Mutating a minibinder against a GntR family regulator

A phenylalanine at the end of a helix, flanked by a methionine and a glycine, marks this site on the target, a DNA-binding GntR family transcriptional regulator from Actinomycetes. Every structure and outcome here is a computed prediction, with no binding measurements involved.

Target sequence: MTALQTTSTRDALVGEVRKLILSGELAPGASLTETMLASMFGVARPTIRSALQELVARNLARRASGRSLIVPVLTEADVRDLFFVRTPLELEAVRIIVESGASLSEPERLLAKMDALGPDVSWADRVELHTEFHIALIAAAGSPRLNRIYPAMQEEMQLCLAQLHNFYPGGDNLAAEHRRLLAAIGSGDVAVAQAEMSDHLAVALRHIAARRPA

Starting binder, 74 residues: MKKFKNKKFEKKLKKVMKKIQKKKEKTDDPSEFLKFIRKAFKKFRNELDEDDDVDEEEKEELMEELSKFIQKLF

In silico complex, binder last:
Amino acid sequence: MTALQTTSTRDALVGEVRKLILSGELAPGASLTETMLASMFGVARPTIRSALQELVARNLARRASGRSLIVPVLTEADVRDLFFVRTPLELEAVRIIVESGASLSEPERLLAKMDALGPDVSWADRVELHTEFHIALIAAAGSPRLNRIYPAMQEEMQLCLAQLHNFYPGGDNLAAEHRRLLAAIGSGDVAVAQAEMSDHLAVALRHIAARRPA
Amino acid sequence: MKKFKNKKFEKKLKKVMKKIQKKKEKTDDPSEFLKFIRKAFKKFRNELDEDDDVDEEEKEELMEELSKFIQKLF
Repeated sequence: MTALQTTSTRDALVGEVRKLILSGELAPGASLTETMLASMFGVARPTIRSALQELVARNLARRASGRSLIVPVLTEADVRDLFFVRTPLELEAVRIIVESGASLSEPERLLAKMDALGPDVSWADRVELHTEFHIALIAAAGSPRLNRIYPAMQEEMQLCLAQLHNFYPGGDNLAAEHRRLLAAIGSGDVAVAQAEMSDHLAVALRHIAARRPA
Repeated sequence: MKKFKNKKFEKKLKKVMKKIQKKKEKTDDPSEFLKFIRKAFKKFRNELDEDDDVDEEEKEELMEELSKFIQKLF
């Protein structure tokens, strides 16, 4: 008899609420309360409370003034601030990866999936794979604290893109850009690797900050 | 199951419970199951809210009974 299950009720609830938030069905600024989620799902309040805590930890819910929770309202300024925090962390992670000779097998596996994407793949699937790549890359630095916090920053980035109706990554050369990044990190030269990562982040920020049609 | 004054909605409650039980038996994916529950719960609530014959206290008791049933499935 297996004691493990693939998804708990709490985890399933987190996933469903996440989908509602990213789709905009739960609008930016909407209240996320135990009462509201109980009225939507009928599950026990301790399970809802635990799901809400996880949503906060993943930056998909924010505590407003006081103790209430809301769907975050995110702006282009929030994207710039996310890159402000990401850049020093990712450059330091890259240095450690190069100096330690860490395995890049998982980001390489995800890069191969990027190469295999057809032209009809949805933005949602494209951004999810891109996010997995960056999380796997940064995980190679081997920092438990970074592994705990970095995925939540990437979750918030996805929410920003969804709310801003920005469809990055959308370039024709997505796999090539990330292959170049991995090659630079695999070179064994910290300065080369950090220069490529810095350029990669700068290009991404410029694409995301570009004006979009209404 | 608790007895209710409104027999129309007591019967509807039993039908919704049976549909949820059948869905649980047919799916191994908790996320798919929760999505089904959300839709069924919302539909039942909307039907209650549109009916003038059920007072607010009994509406909440019917919803609480459905919630208790759902919680036993987990």

At the start, on the binder's second helix, Leu34 rests against target Ala12 and Leu13. Binder Arg38 lies along target Leu20, Met40 and Phe41 (that phenylalanine) and forms a salt bridge with Glu25. The binder's own Phe41 meets target Ser39 and Gly42. From the third helix, Ser67, Ile70 and Gln71 cover the target's loop from Gly42 to Ala44, and the terminal Phe74 reaches target Thr9. Each variant is compared with the baseline, meaning the best design so far.

Q: What do Pro30→Ile and Lys35→Arg do together in the binder's second helix?

A: They are predicted to be helpful, and both enter the baseline. Proline only grazes target Ala12, whereas isoleucine sits against Ser8 and Ala12. Arginine turns lysine's faint contact with target Glu16 into packing and a salt bridge, though it comes near the positive Lys19. Neither mutation can be credited alone.

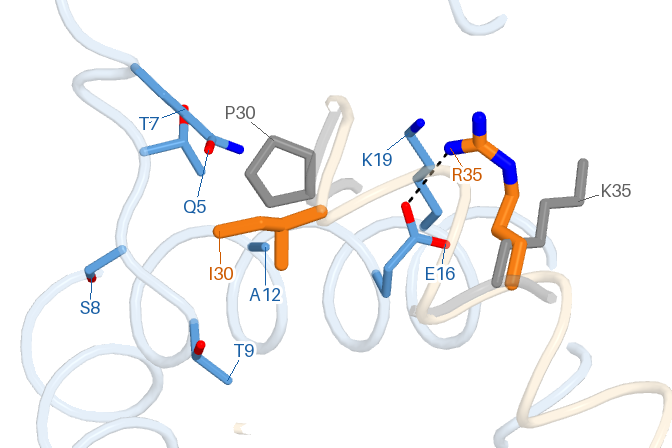
Pro30→Ile and Lys35→Arg near target Ser8, Ala12, Glu16 and Lys19, with old side chains gray, new ones orange and target residues blue. In every panel, a dashed line is a polar contact in that particular model; the text goes by what most predictions agree on, which may be fewer bonds.

Q: How does Gln71→Asn, in the third helix, fare?

A: Predicted affinity is lower, so glutamine stays. The shorter amide still lies against target Val43 and Ala44 and adds hydrogen bonds to the backbone of Gly42 and Ala44. However, binder Phe74 loses its contact with target Val43, which may offset them.

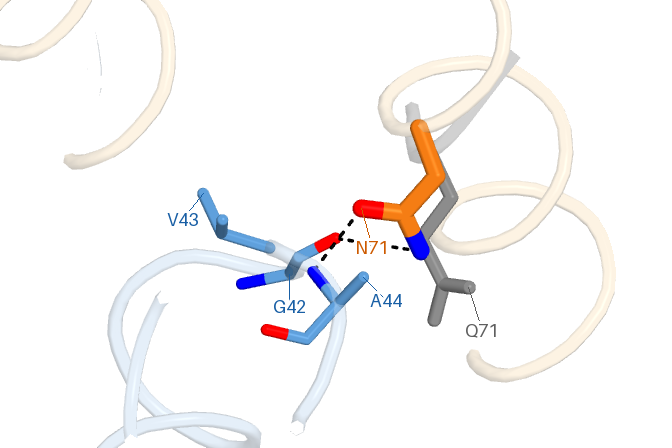
Gln71→Asn beside target Gly42, Val43 and Ala44.

Q: What follows from Ile30→Phe?

A: It is predicted to be very harmful. Isoleucine fits against target Ser8 and Ala12, but with phenylalanine the binder cannot be placed reliably. The rigid ring may be too bulky here.

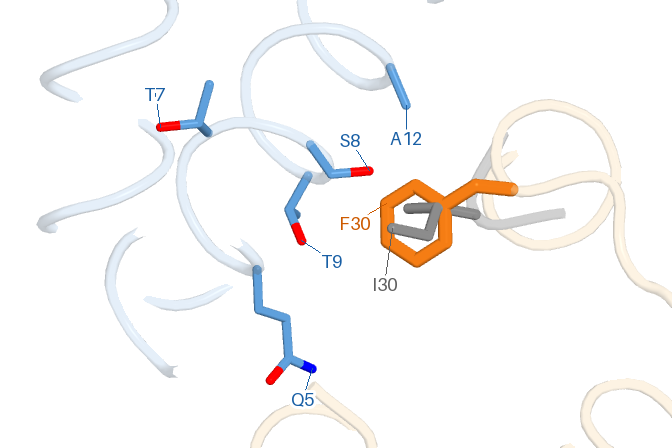
Ile30→Phe with target Ser8, Thr9 and Ala12.

Q: What about Gln71→Ser?

A: This is predicted to destabilize the complex. Serine makes a hydrogen bond to the backbone of target Gly42 but gives up glutamine's packing against Val43 and Ala44, probably because it is too short to cover them.

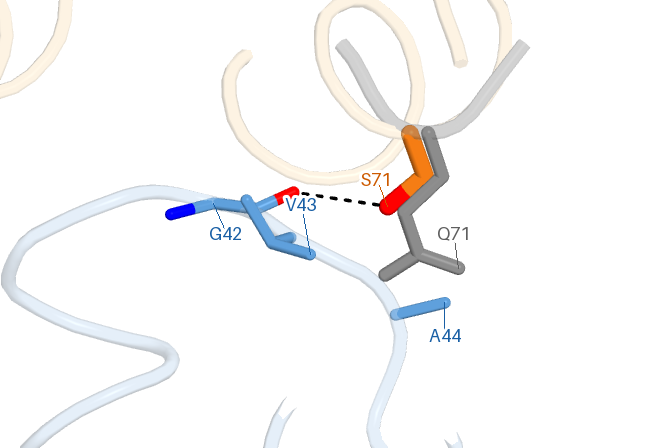
Gln71→Ser next to target Gly42, Val43 and Ala44.

Q: How does the second helix take Ser31→Asn?

A: The mutation is predicted to be harmful and is dropped. Serine only brushes target Ala12 and Glu16, while asparagine presses against Ala12. The added contact may amount to crowding where the helices approach each other.

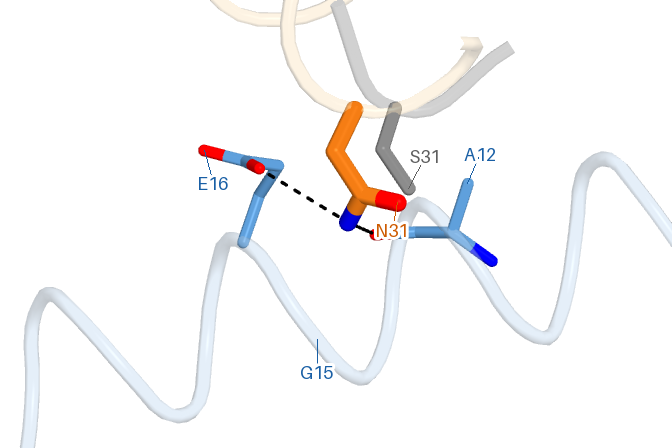
Ser31→Asn opposite target Ala12, Gly15 and Glu16.

Q: What happens with Ile30→Lys?

A: Predicted affinity is about the same, and isoleucine is retained. Lysine trades packing against target Ser8 and Ala12 for a hydrogen bond to the backbone of Thr7, while binder Leu34 loses contact with target Glu16. The gain and losses may roughly cancel.

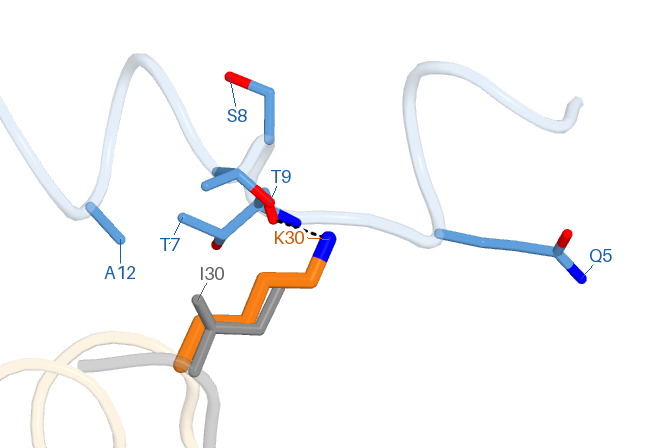
Ile30→Lys near target Thr7, Ser8 and Ala12.

Q: What is the effect of Ser67→His in the third helix?

A: It is predicted to be harmless, with no gain to carry forward. In this baseline serine skims target Gly42, and histidine does little more at Ala38 and Gly42. Binder Phe41 shifts from target Ser39 to target Phe41, perhaps compensating as binder Gln71 lets go of target Val43 and Ala44.

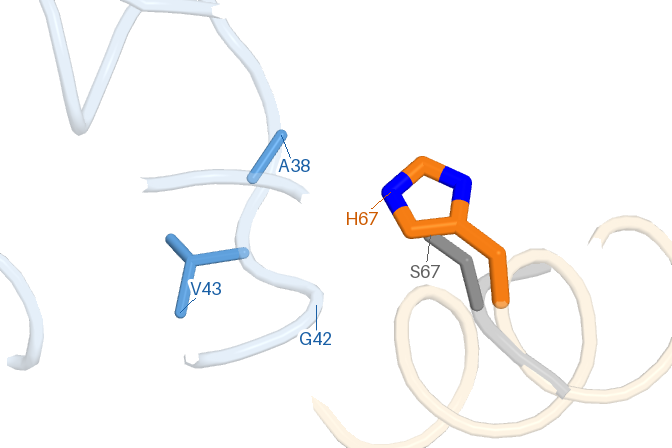
Ser67→His with target Ala38, Gly42 and Val43.

Q: How does Arg35→Phe compare with the baseline?

A: Predicted affinity is much lower. Phenylalanine cannot reproduce arginine's salt bridge with target Glu16, and no dependable bound arrangement emerges. An aromatic ring may be a poor match for the charged surface of target Glu16 and Lys19.

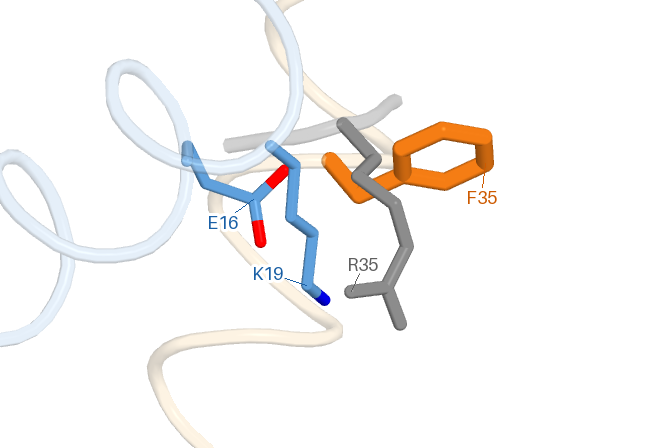
Arg35→Phe beside target Glu16 and Lys19.

Q: What does Ser31→Gly do?

A: It is predicted to stabilize the complex and joins the baseline. Glycine, like serine, hardly meets target Ala12 and Glu16, so the contacts do not explain the gain. Taken with the asparagine variant, it suggests that less bulk lets the helices settle together.

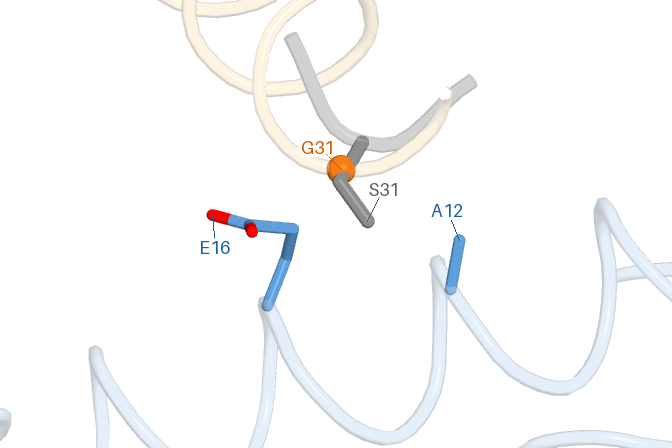
Ser31→Gly opposite target Ala12 and Glu16.

Q: What comes of combining Leu34→Lys with Ser67→His?

A: The pair is predicted to be very harmful. In the baseline, Leu34 nestles among target Ala12, Leu13, Glu16 and Phe41, and Ser67 hydrogen-bonds to the backbone of Gly42. The variant has no trustworthy placement. Since histidine alone is tolerated in an earlier baseline, the likelier cause is lysine's charge in a largely nonpolar patch.

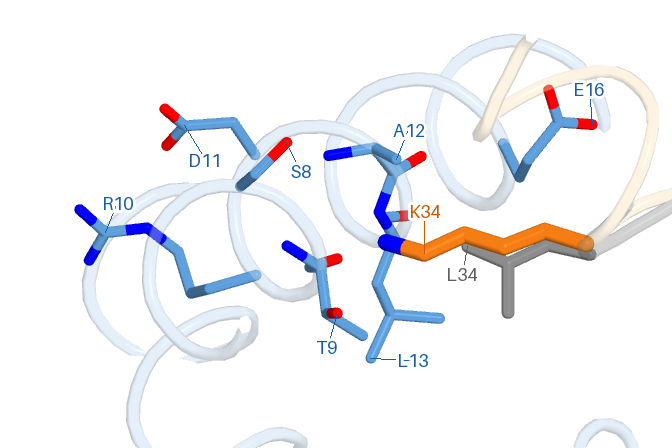
Leu34→Lys, laid onto the earlier design's pose, near target Ala12, Leu13 and Glu16.

Q: With Gly31 now in the binder, how does Gln71→Asn behave?

A: It is predicted to destabilize the complex greatly. Asparagine again keeps the packing against target Val43 and Ala44 and adds hydrogen bonds to the backbone of Gly42 and Ala44. These contacts do not account for the loss, a reminder that extra hydrogen bonds need not improve a design.

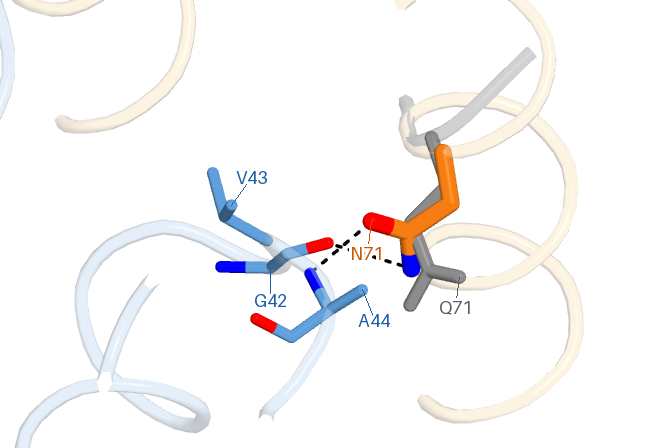
Gln71→Asn alongside target Gly42, Val43 and Ala44.

Q: What about Leu34→Ile together with Phe74→Leu?

A: Predicted affinity is far lower. Isoleucine keeps target Glu16 and Phe41 but loses Ala12 and Leu13. Leu74 stays against target Thr9 and adds a backbone hydrogen bond to it, yet both it and binder Gln71 lose target Val43. Both swaps preserve hydrophobicity, so shape probably matters, though their effects cannot be separated.

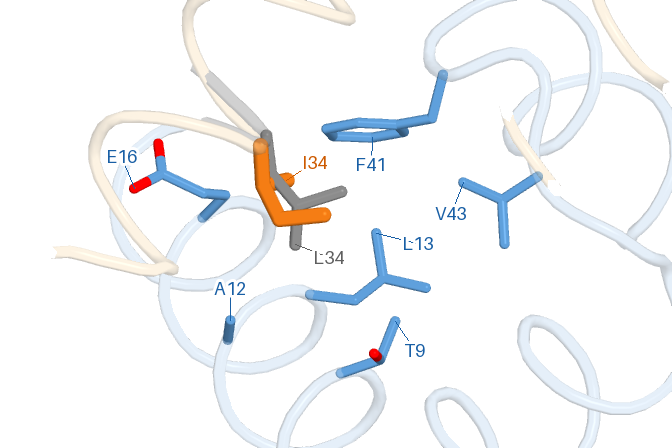
Leu34→Ile among target Ala12, Leu13, Glu16 and Phe41.

Q: How do Ile70→Tyr and Phe74→Thr fare as a pair?

A: They are predicted to be strongly harmful. Tyrosine keeps target Gly42 and adds Val43, while threonine abandons Thr9 and Val43 for a backbone hydrogen bond to Gln5. Binder Arg45 gains a hydrogen bond to target Ser39, but binder Phe41 leaves that residue and binder Ser67 loses its bond to target Gly42. Removing the terminal ring may be costly, but neither mutation is tested alone.

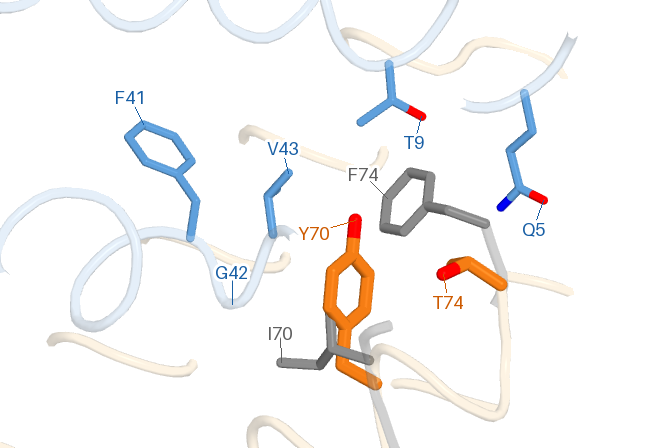
Ile70→Tyr and Phe74→Thr with target Gln5, Thr9, Gly42 and Val43.

Q: What happens with Phe41→Met in the binder's second helix?

A: Predicted affinity is higher, and this variant becomes the baseline. The old ring lies against target Ser39 and Gly42, whereas methionine meets target Phe41 and Gly42. Its flexible, sulfur-bearing chain plausibly suits the target's aromatic residue. The gain comes even though binder Ser67 loses its hydrogen bond to the backbone of target Gly42.

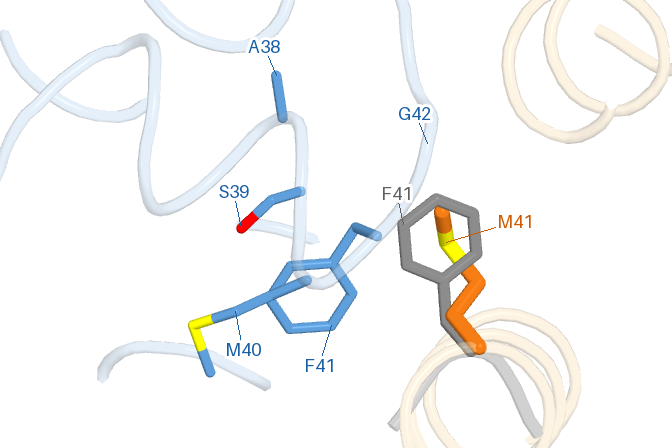
Binder Phe41→Met near target Ser39, Phe41 and Gly42.

Q: What is the effect of Ile30→Leu?

A: The swap is predicted to be harmless, and the baseline keeps isoleucine. Leucine holds on to target Ser8 but not Ala12, suggesting that the Ala12 contact is dispensable at this position.

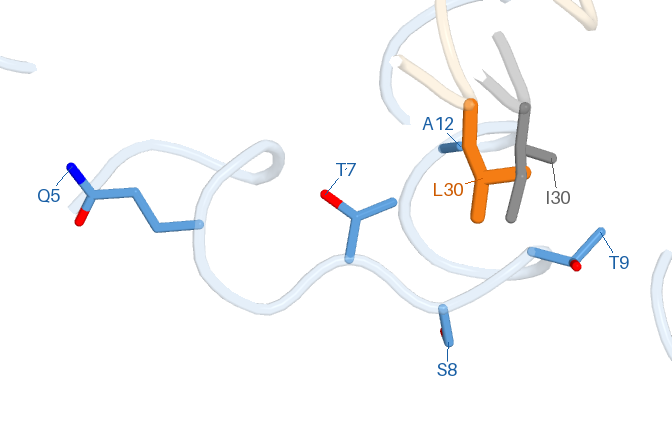
Ile30→Leu beside target Ser8 and Ala12.

Q: What does Arg38→Ile do?

A: It is predicted to destabilize the complex severely. Arginine spans target Leu20, Met40 and Phe41 and pairs with Glu25, while isoleucine reaches only Phe41. Arginine seems to serve both as a long packing surface and as a charge, and this variant removes the two at once.

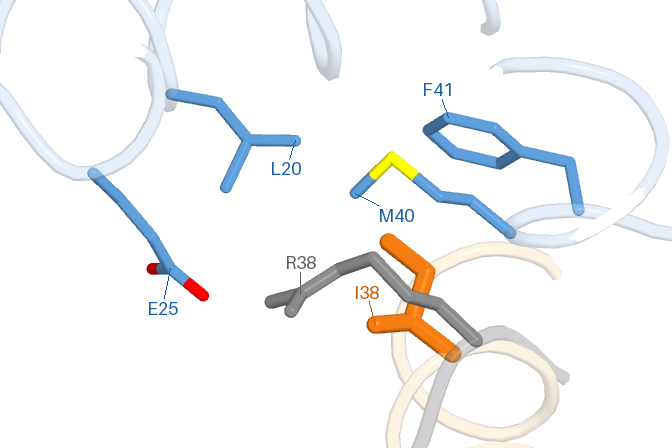
Arg38→Ile with target Leu20, Glu25, Met40 and Phe41.

Q: How does Leu34→Gln fare?

A: Predicted affinity is much lower. Leucine contacts target Ala12, Leu13, Glu16 and Phe41, but glutamine leaves the binder's position uncertain. This single mutation supports the inference that the patch needs a nonpolar partner, since burying an amide costs it hydrogen bonds to water.

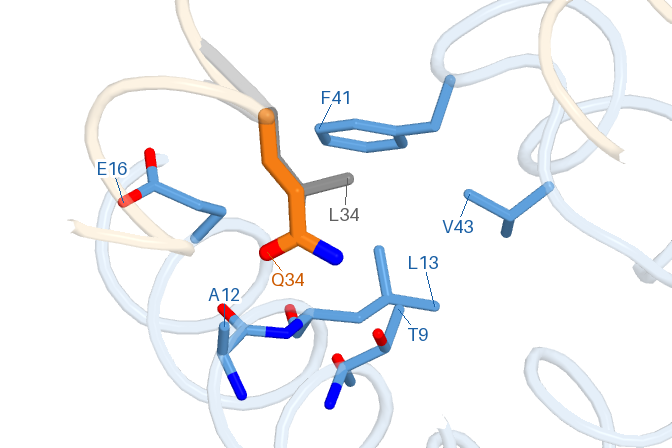
Leu34→Gln, laid onto the earlier design's pose, among target Ala12, Leu13, Glu16 and Phe41.

Q: What follows from Arg35→Glu?

A: It is predicted to be harmless, and arginine stays. The packing and salt bridge with target Glu16 give way to two negative charges near each other, so the contacts do not explain the tolerance. The bridge appears inessential, which suggests that phenylalanine's trouble here comes from its bulky, nonpolar ring.

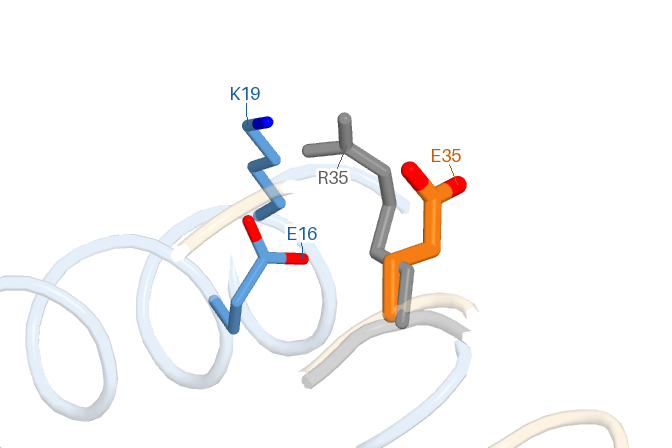
Arg35→Glu near target Glu16 and Lys19.

The best design carries Pro30→Ile, Ser31→Gly, Lys35→Arg and Phe41→Met. Its predicted affinity is much higher than that of the starting binder, and its interface is modelled with confidence.

Final sequence: MKKFKNKKFEKKLKKVMKKIQKKKEKTDDIGEFLRFIRKAMKKFRNELDEDDDVDEEEKEELMEELSKFIQKLF

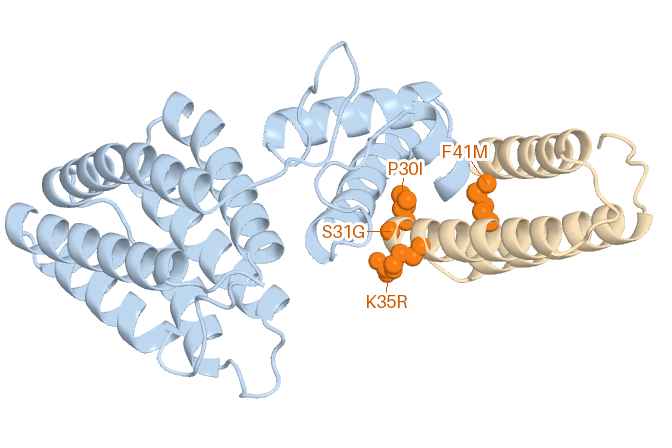
The whole final complex, with the target pale blue, the binder pale orange and side chains that differ from the start as orange spheres.

The predictions favor a binder that gathers Leu34, Ile37, Arg38 and Met41 around target Phe41. Binder position 34 does best with leucine, which also reaches target Ala12 and Leu13. Position 38 favors a long, positive side chain able to cross target Leu20 and Met40 and pair with Glu25, and position 41 prefers methionine to phenylalanine. Along the target's loop, they favor Gln71 over shorter polar residues and support keeping Ile70 and Phe74, although those two are only changed in double mutants.

Elsewhere on the binder, the predictions prefer glycine at 31 and allow isoleucine, leucine or lysine at 30, arginine or glutamate at 35, and serine or histidine at 67. They argue against phenylalanine at 30 or 35, added bulk at 31, polar or charged residues at 34, and a short nonpolar side chain at 38.